Reading a nanobody interface on a phage prohead protease

The binder covers a patch of strands and neighboring loops on an HK97 family phage prohead protease from Macrococcus, a surface that mixes hydrophobic and charged side chains. The binder is a nanobody, with three variable loops (CDR1, CDR2 and CDR3) on a framework. All structures and outcomes here come from computation, not measurement, so real binding may differ.

Target sequence: MSQEITGYAIRFNEWCKTDRYNKCMLIKEALSKEVLKDVRLLFNHDWNKVLARQGAGTLTLTIDDKGLRYTSSLTNTSYAKEVFNMIKSNNYNCCEIKVKYNEKYSKRSYNAKEQVYETIISKVDEIVEISILDEPDVNNNKVYAKDRENDLKRIKKLKEEIRRL

Starting nanobody: QVQLQESGGGLVQPGGSLRLSCAASGSTEDINDVGWYRQDPGKGRELVALIFSSGSTDYAGSVKGRFTISRDNAKNTVYLEMSSLKPEDTAVYYCNAFLSWFMSSGSGFWGQGTQVTVSS

The predicted pose of the binder on its target:
């Protein structure tokens, strides 16, 4: 059975709280097709635990209205099988992105009411990696196993058909 | 990773001077800007001064003309020179480094803080 996952690596025009005193946002225009080159999907930012790669055809990245979407067929290593099983059981449900940008393509300002610094990034220079995390989803970027997603779609369709009767 | 260590805090009389240091170690080439922030008990951290990678600086209005931020790239250290200190400058002072890369779960780095007390 294939080890397929999908989700968003980041959502556009939504704040990500990067720590207690900082939050960041990517506008949609910040990502272009030029940075979608040979990105790797890792486990916990560990470069020794590559789960998938664009260059190998096991990771696909798409820019849509909501953000940067990925679809991946995970590698057949022992650690990738464990990660997939944890995603399938909903024990891992979080994806995160790491990007590089030049500060001239950002605007940083202080929000005194919320006592946080806000950074809006208007251009990304590089997607360094994306990762599946073993920690709780702090920014609501969820990951789904392909079979689970298809099952939920099937159930929704059946509910609509029943309602029609 | 980047680590930050503050030093130079202490007890000083009104009108006195202090010099705070924020020493950076680790992947210091990733640092874009460094700021000094301060915090009263039960409040958030407020900006005191920023120094950008360009060398440009920015100050909170309450410290302008009294405080000077500077950067020594050879020592990977940012300084806050505080003069004409007032009791309202009493706070824990933190340095923060903002990096050339971003992760949604955390990309800012803070020191442990150093106490400045200006006794009236």
């Amino acid at each position: 059975m294939s080890q397929e996952i999908t989700g968003y690596a980041i959502r556009f025009n939504e704040w990500c709280k990067t720590d207690r005193y900082n939050k960041c946002m990517l506008i949609k225009e910040a990502l272009s097709k030029e940075v979608l080159k040979d990105v790797r999907l890792l486990f916990n930012h560990d470069w020794n635990k590559v789960l998938a790669r664009q260059g190998a055809g096991t990771l696909t990245l798409t820019i849509d209205d909501k953000g940067l979407r990925y679809t991946s067929s995970l590698t057949n290593t022992s650690y990738a099988k464990e990660v997939f099983n944890m995603i399938k059981s909903n024990n891992y449900n979080c994806c995160e992105i790491k990007v590089k940008y030049n500060e001239k393509y950002s605007k940083r300002s202080y929000n005194a009411k919320e006592q946080v610094y806000e950074t809006i990034i208007s251009k990304v220079d590089e997607i360094v990696e994306i990762s599946i995390l073993d920690e709780p989803d702090v920014n609501n970027n969820k990951v789904y196993a392909k079979d689970r997603e298809n099952d939920l779609k099937r159930i929704k369709k059946l509910k609509e058909e029943i309602r029609r009767l | 990773q980047v680590q930050l260590q503050e030093s130079g805090g202490g007890l000083v009389q009104p009108g006195g001077s202090l010099r705070l240091s924020c020493a950076a170690s680790g992947s210091t080439e990733d640092i874009n800007d460094v700021g000094w922030y301060r915090q009263d008990p039960g409040k958030g951290r407020e900006l005191v001064a920023l120094i950008f990678s360009s060398g440009s600086t920015d100050y909170a209005g309450s410290v302008k003309g009294r405080f000077t931020i500077s950067r020594d790239n050879a020592k990977n250290t940012v300084y806050l020179e505080m003069s004409s200190l007032k009791p309202e400058d009493t706070a824990v002072y933190y340095c923060n480094a903002f990096l050339s890369w971003f992760m949604s779960s955390g990309s800012g780095f803070w020191g442990q803080g150093t106490q400045v007390t200006v006794s009236s």

Residues are numbered sequentially along each chain, not by an antibody scheme. Every swap is in the binder, and each variant is compared with the template, the best design so far.

What does S100Y+F102L+M103D in CDR3 do to the starting design?

Prediction: The variant is a poorer predicted binder, and the template stays. In the template, binder S100 and F102 form backbone hydrogen bonds with target Y101 and V99, the F102 ring lies among hydrophobic residues including target I10, L26 and I121, and binder M103 rests against target K98. The variant cannot be placed reliably, so its contacts are unknown and no single swap can be blamed.

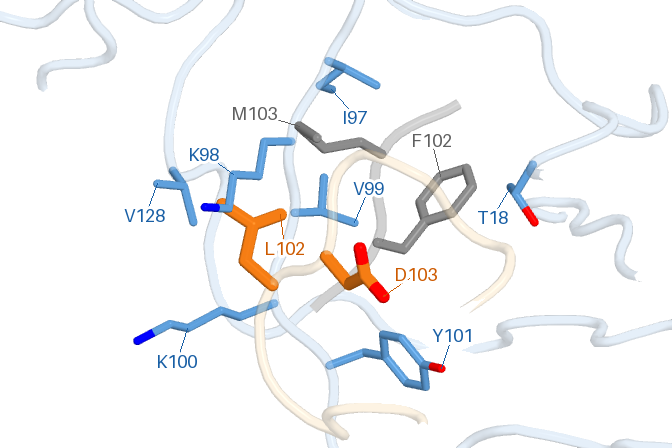
F102L and M103D, laid onto the earlier pose near target K98, V99 and Y101, with old side chains gray, new ones orange and target residues blue. These views use one predicted model apiece and draw its polar contacts as dashes; some don't hold up in repeat predictions, and the text doesn't count them.

How does F98Y, which adds a hydroxyl to a CDR3 ring, fare?

Prediction: The calculation disfavors it. Binder F98 sits against target C24, R108 and T119, while the tyrosine version has no dependable pose. A hydroxyl needs both room and a polar partner, and may be awkward to accommodate here.

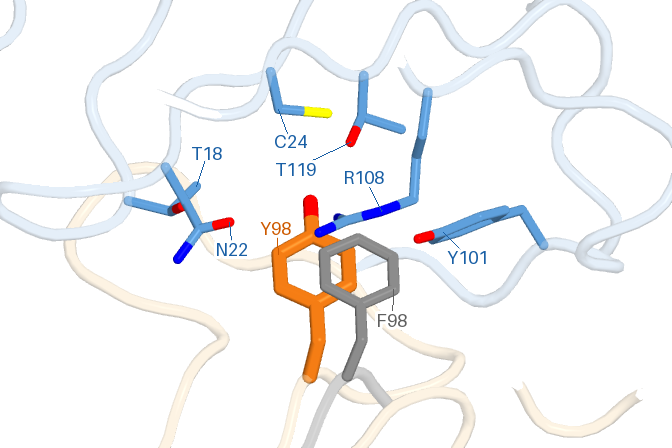
F98Y beside target C24, R108 and T119.

What follows from N32L in CDR1?

Prediction: Predicted binding is reduced. Binder N32 lies against target E103, and the placement becomes uncertain with leucine. Although similar in size, leucine is nonpolar and plausibly a less suitable neighbor for a carboxylate.

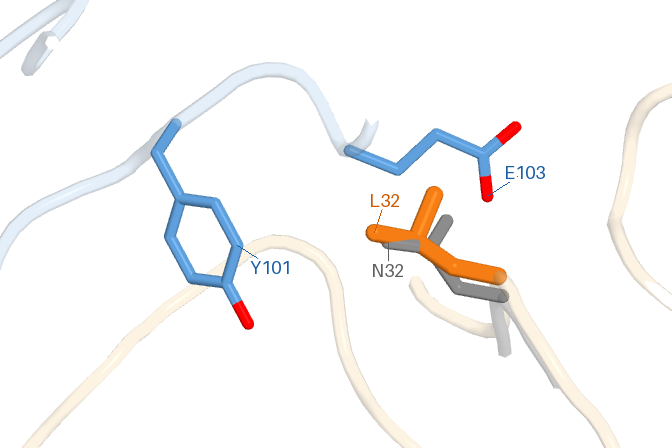
N32L near target Y101 and E103.

Where does S53H in CDR2 leave the design?

Prediction: It scores below the template. The small binder S53 hydrogen bonds to target E103. Histidine can also donate a hydrogen bond, but its ring may not fit the same spacing, and the model settles on no clear pose.

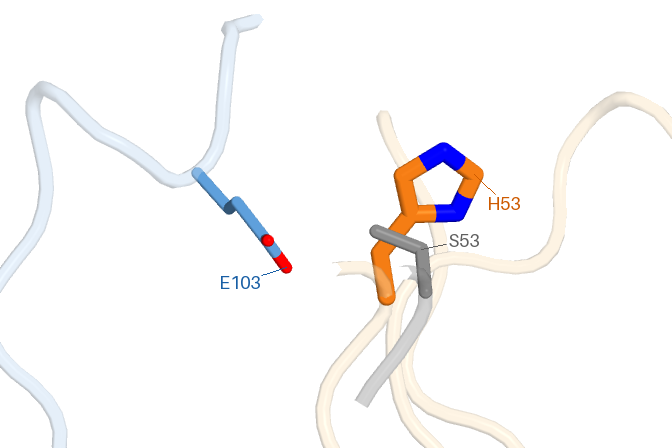
S53H next to target E103.

What is the effect of S104L+S105A+G108L in CDR3?

Prediction: This is a poorer predicted binder. In the template, binder S104 touches target C16 and makes backbone hydrogen bonds to target E96 and N139, binder S105 also bonds to E96, and binder G108 grazes target D19. The variant's pose is unresolved. Nonpolar side chains may suit these acidic surroundings badly, though the swaps cannot be judged separately.

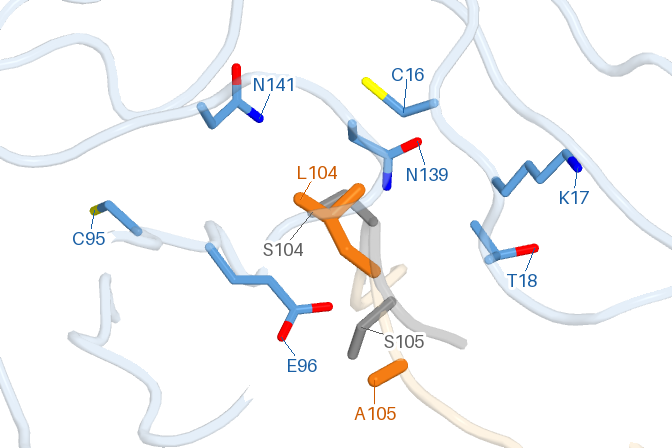
S104L and S105A near target C16, E96 and N139.

How does S53D, an acidic swap in CDR2, compare?

Prediction: Predicted binding drops, and no trustworthy pose emerges. Aspartate would put a negative charge where binder S53 bonds to target E103, so repulsion is a reasonable guess. With histidine also disfavored, this site seems to prefer a small, neutral hydrogen bond donor.

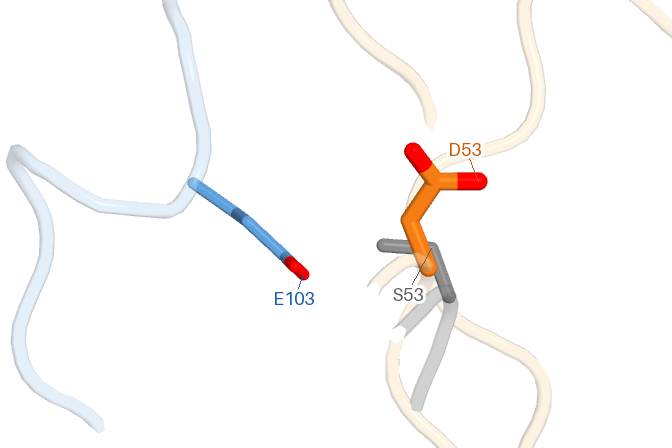
S53D beside target E103.

What happens with N96D+F98W+G108F in CDR3?

Prediction: The combination is disfavored by the calculation. Binder N96 and G108 only brush target N22 and D19, respectively, while binder F98 fits against target C24, R108 and T119. The variant adds a charge and considerable bulk, either of which could interfere, but its placement is too uncertain to tell.

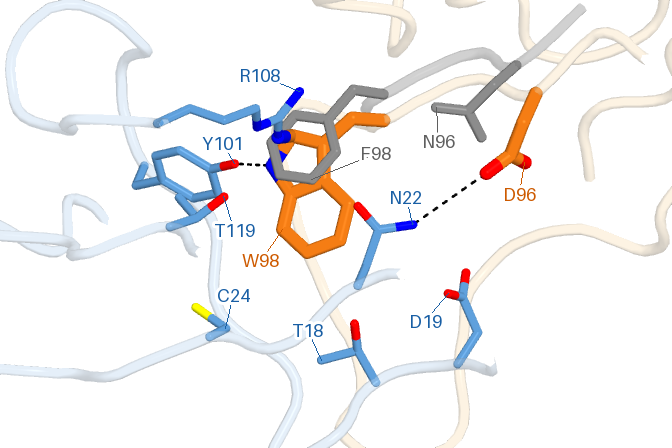
F98W and N96D near target D19, N22, C24 and R108.

What does G108S in CDR3 do on its own?

Prediction: It is a much better predicted binder and becomes the template. Where glycine hardly reached target D19, binder S108 now hydrogen bonds to it. Elsewhere, binder S107 gains a hydrogen bond to target T18, and binder S104 gains one to target E96 while leaving target C16. The small hydroxyl suits the carboxylate, and replacing a flexible glycine may also steady the loop.

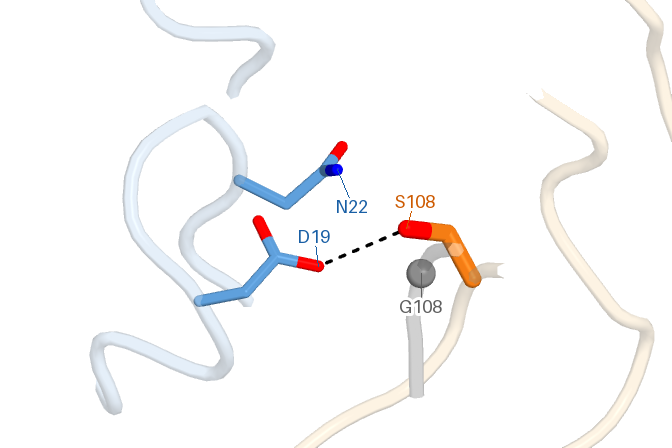
G108S with target D19 and N22.

With S108 in place, how does D33S in CDR1 fare?

Prediction: The variant scores below the template. Binder D33 lies against target R108 and forms a salt bridge with it, whereas serine merely skims target E103. Binder F52 gains contact with E103, but this apparently does not make up for the lost charge pair.

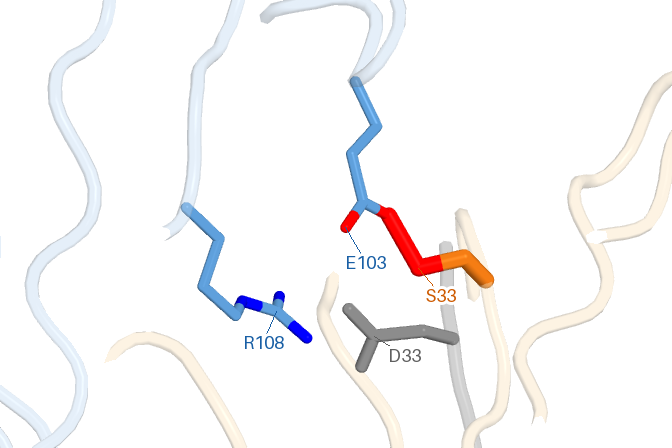
D33S near target E103 and R108.

What comes of F98P+W101Y in CDR3?

Prediction: Predicted binding is sharply reduced. In this template, binder F98 contacts target N22 and R108, and binder W101 lies along target K98 and K100. The variant has no reliable pose. Proline removes an aromatic ring and constrains the backbone, making it a plausible cause, but it is not tested alone.

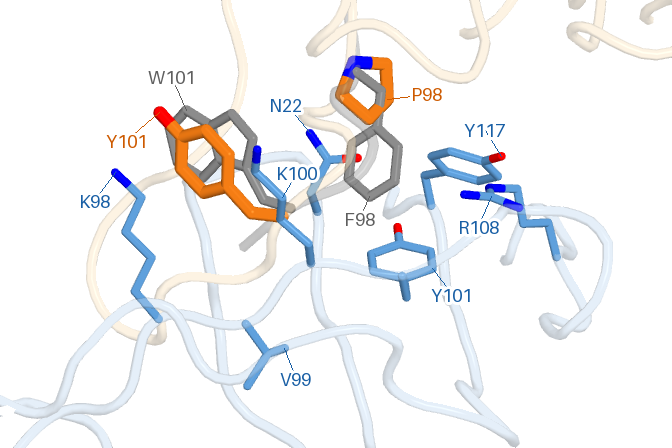
W101Y and F98P near target N22, K98, K100 and R108.

How does the design respond to D30E+S105Q, in CDR1 and CDR3?

Prediction: The calculation strongly disfavors the pair. Binder D30 has only marginal contact with target K100, while binder S105 bonds to target E96 through both backbone and side chain. Both replacements are longer, and glutamine might upset that close fit, but the variant's position is too doubtful to confirm this.

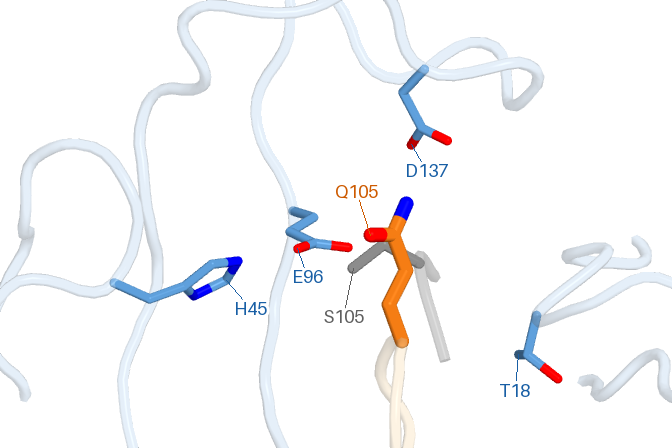
S105Q laid onto the earlier pose, near target H45, E96 and D137.

What is the result of F52I in CDR2?

Prediction: This is a poorer predicted binder. The ring of binder F52 rests against target R108, whereas isoleucine loses that contact and only grazes target E103. A flat aromatic face probably suits arginine better than a shorter, branched side chain does.

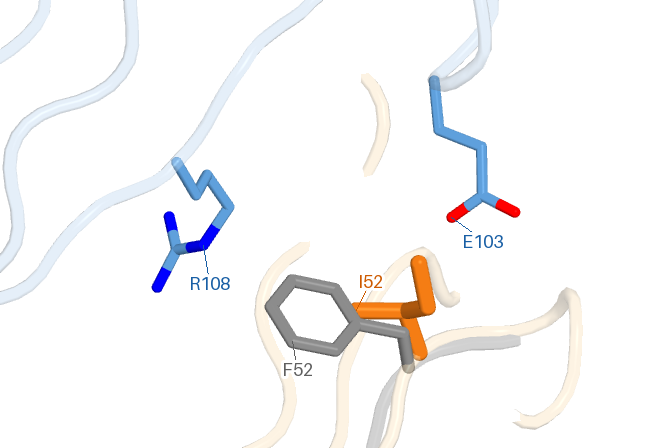
F52I with target E103 and R108.

How does S54T+F98Y, spanning CDR2 and CDR3, compare?

Prediction: It scores below the template. Binder position 54 only brushes target E103 with either side chain. Binder Y98 keeps the contacts with target N22 and R108 and adds a hydrogen bond to target T119, while binder S104 gains packing against target E96. These contacts do not explain the decline, although it agrees with the result for F98Y alone.

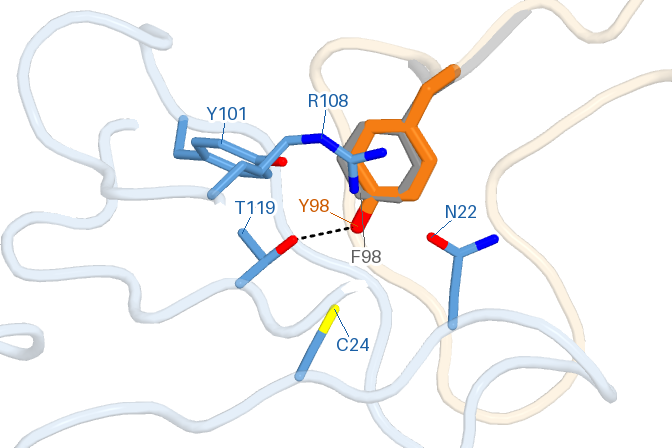
F98Y among target N22, R108 and T119.

What does L99G+W101Y do in CDR3?

Prediction: Predicted binding is improved, and both swaps enter the template. Binder L99 scarcely met target Y101, but G99 makes a backbone hydrogen bond to it. The binder's new Y101 keeps the tryptophan's contacts with target K98 and K100 and also reaches target V128. Binder Y37 and S100 gain contact with target Y21 and K100, respectively. Glycine may let the loop settle closer, though neither swap can claim the gain alone.

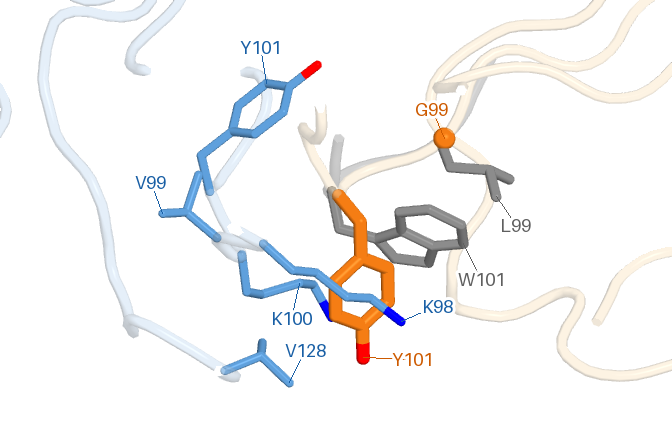
W101Y and L99G near target K98, K100, Y101 and V128.

What is the outcome of S100G+S107R+S108G in CDR3?

Prediction: The variant scores far below the template and cannot be positioned with confidence. In the template, binder S100 touches target K100 and pairs with the backbone of target Y101, binder S107 lightly contacts target T18 and C24, and binder S108 bonds to target D19. Undoing the favorable G108S swap probably contributes, and the other glycine or the bulky arginine may too.

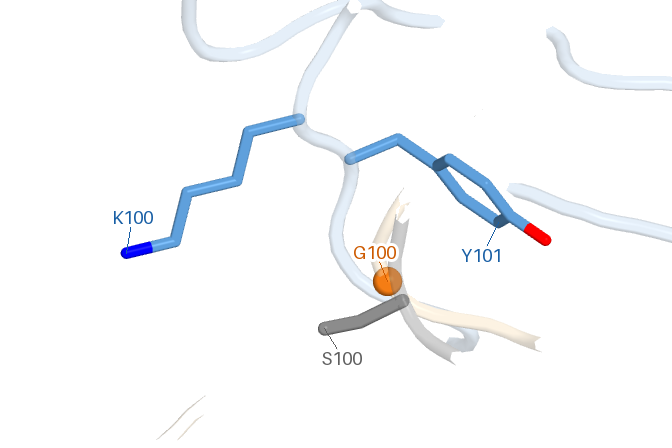
S100G beside target K100 and Y101.

How does D33E+F102M, in CDR1 and CDR3, turn out?

Prediction: It is a much poorer predicted binder. Like D33, binder E33 forms a salt bridge with target R108 and sits near the like charge of target E103. Binder M102 retains the backbone bond to target V99 but loses the ring's contacts with target I10, C16 and Y101. Binder F98 also parts from target C24 and T119, and binder G99 loses its bond to target Y101. Incomplete filling of the hydrophobic pocket is the likelier cause, though the swaps are not separated.

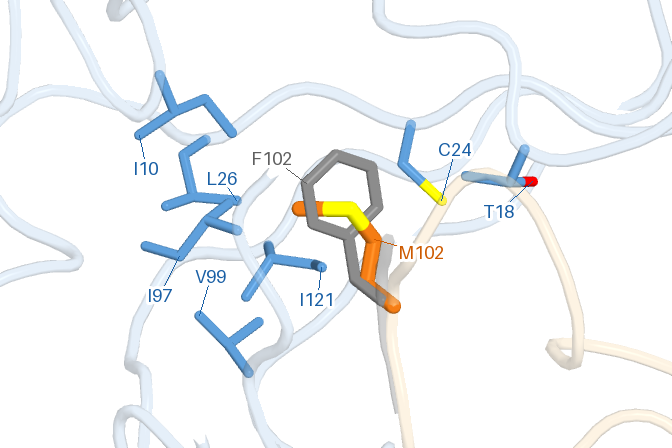
F102M among target I10, C24, L26, V99 and I121.

What happens with D33S+S56R+S104K, one swap in each loop?

Prediction: The calculation favors this variant, which becomes the template. Binder S33 trades the salt bridge to target R108 for a hydrogen bond and removes a negative charge near target E103. Binder R56 reaches the backbone of target R108, where serine had no steady contact. Binder K104 gives up the serine's hydrogen bonds to target E96 and contact with target N139, but lies against E96 and forms a salt bridge with target D137.

Binder F52 and S53 also gain contacts with target E103, while binder Y37 leaves target Y21 and binder F98 leaves target C24 and T119. Since D33S alone was disfavored on an earlier template, the gain may come from the long, basic side chains or depend on the combination.

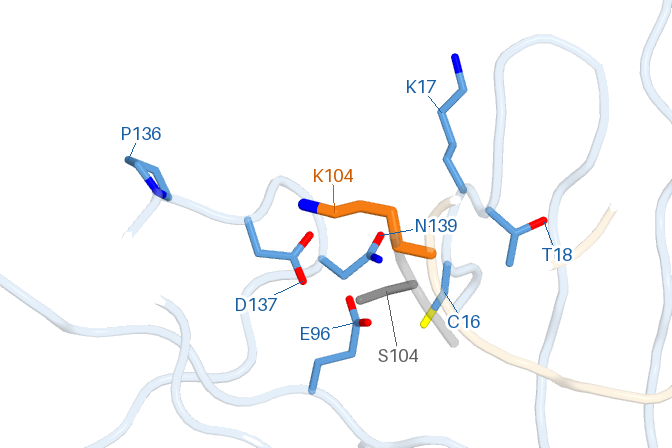
S104K near target E96, D137 and N139.

What is the effect of F52W+F102L, in CDR2 and CDR3?

Prediction: Predicted binding falls steeply, and the template stays. Binder W52 preserves the contacts with target E103 and R108. Binder L102 keeps its backbone bond and still touches target C24, V99 and I121, but no longer reaches target I10, C16, T18, L26, I97 or Y101. Hydrogen bonds from binder R56 to target R108 and from binder D58 to target Y117 also disappear. An underfilled pocket is a likely factor, although the larger tryptophan may disturb its CDR2 neighbors.

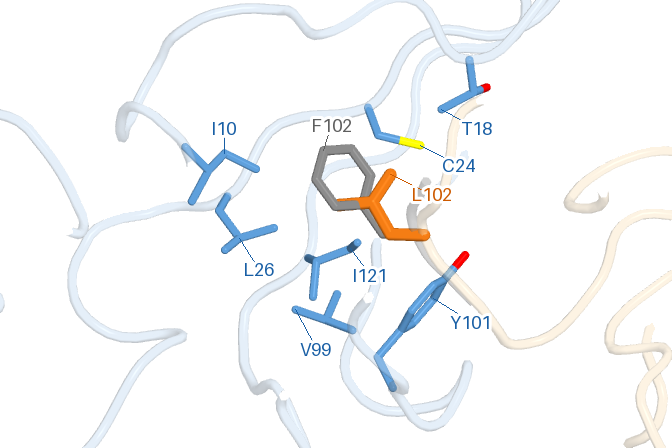
F102L among target I10, C24, L26, V99 and I121.

The best design overall carries D33S+S56R+L99G+W101Y+S104K+G108S. It is a far better predicted binder than the start, and its modelled interface is confident.

Final nanobody: QVQLQESGGGLVQPGGSLRLSCAASGSTEDINSVGWYRQDPGKGRELVALIFSSGRTDYAGSVKGRFTISRDNAKNTVYLEMSSLKPEDTAVYYCNAFGSYFMKSGSSFWGQGTQVTVSS

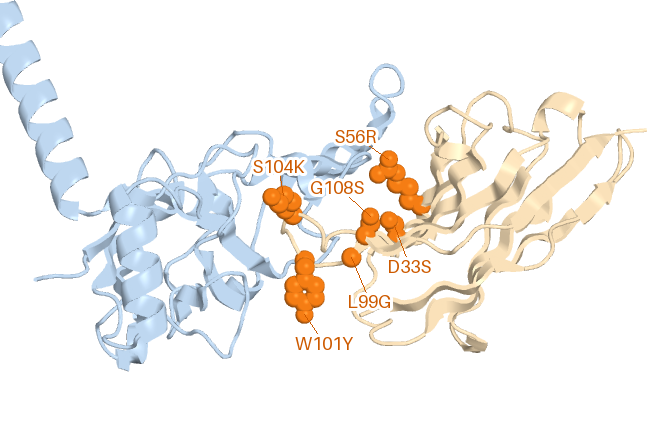
The final complex, with the target pale blue, the binder pale orange and side chains that differ from the start as orange spheres.

For this target, the predictions favor an interface centered on CDR3. Binder F102 fills the pocket lined by target I10, C24, L26, V99 and I121, while the backbone at binder positions 100 and 102 pairs with target Y101 and V99. Aromatic rings suit the nearby basic residues, with binder F52 and F98 against target R108 and binder Y101 against target K98 and K100. Framework residues L47 and W110 of the binder add contact with target Y117 and Y21, respectively.

Around this center, the calculation favors small hydrogen bond donors facing acids: binder S108 at target D19, the clearest single gain, and binder S53 at target E103. Binder G99 with Y101, and R56 and K104 with S33, are supported only as groups. The predictions argue against leucine at binder position 32, histidine or aspartate at 53, isoleucine at 52, tyrosine at 98, and removing the acid at 33 with no accompanying change. Every variant that replaces binder F102 or S105 is also disfavored, though always alongside other swaps.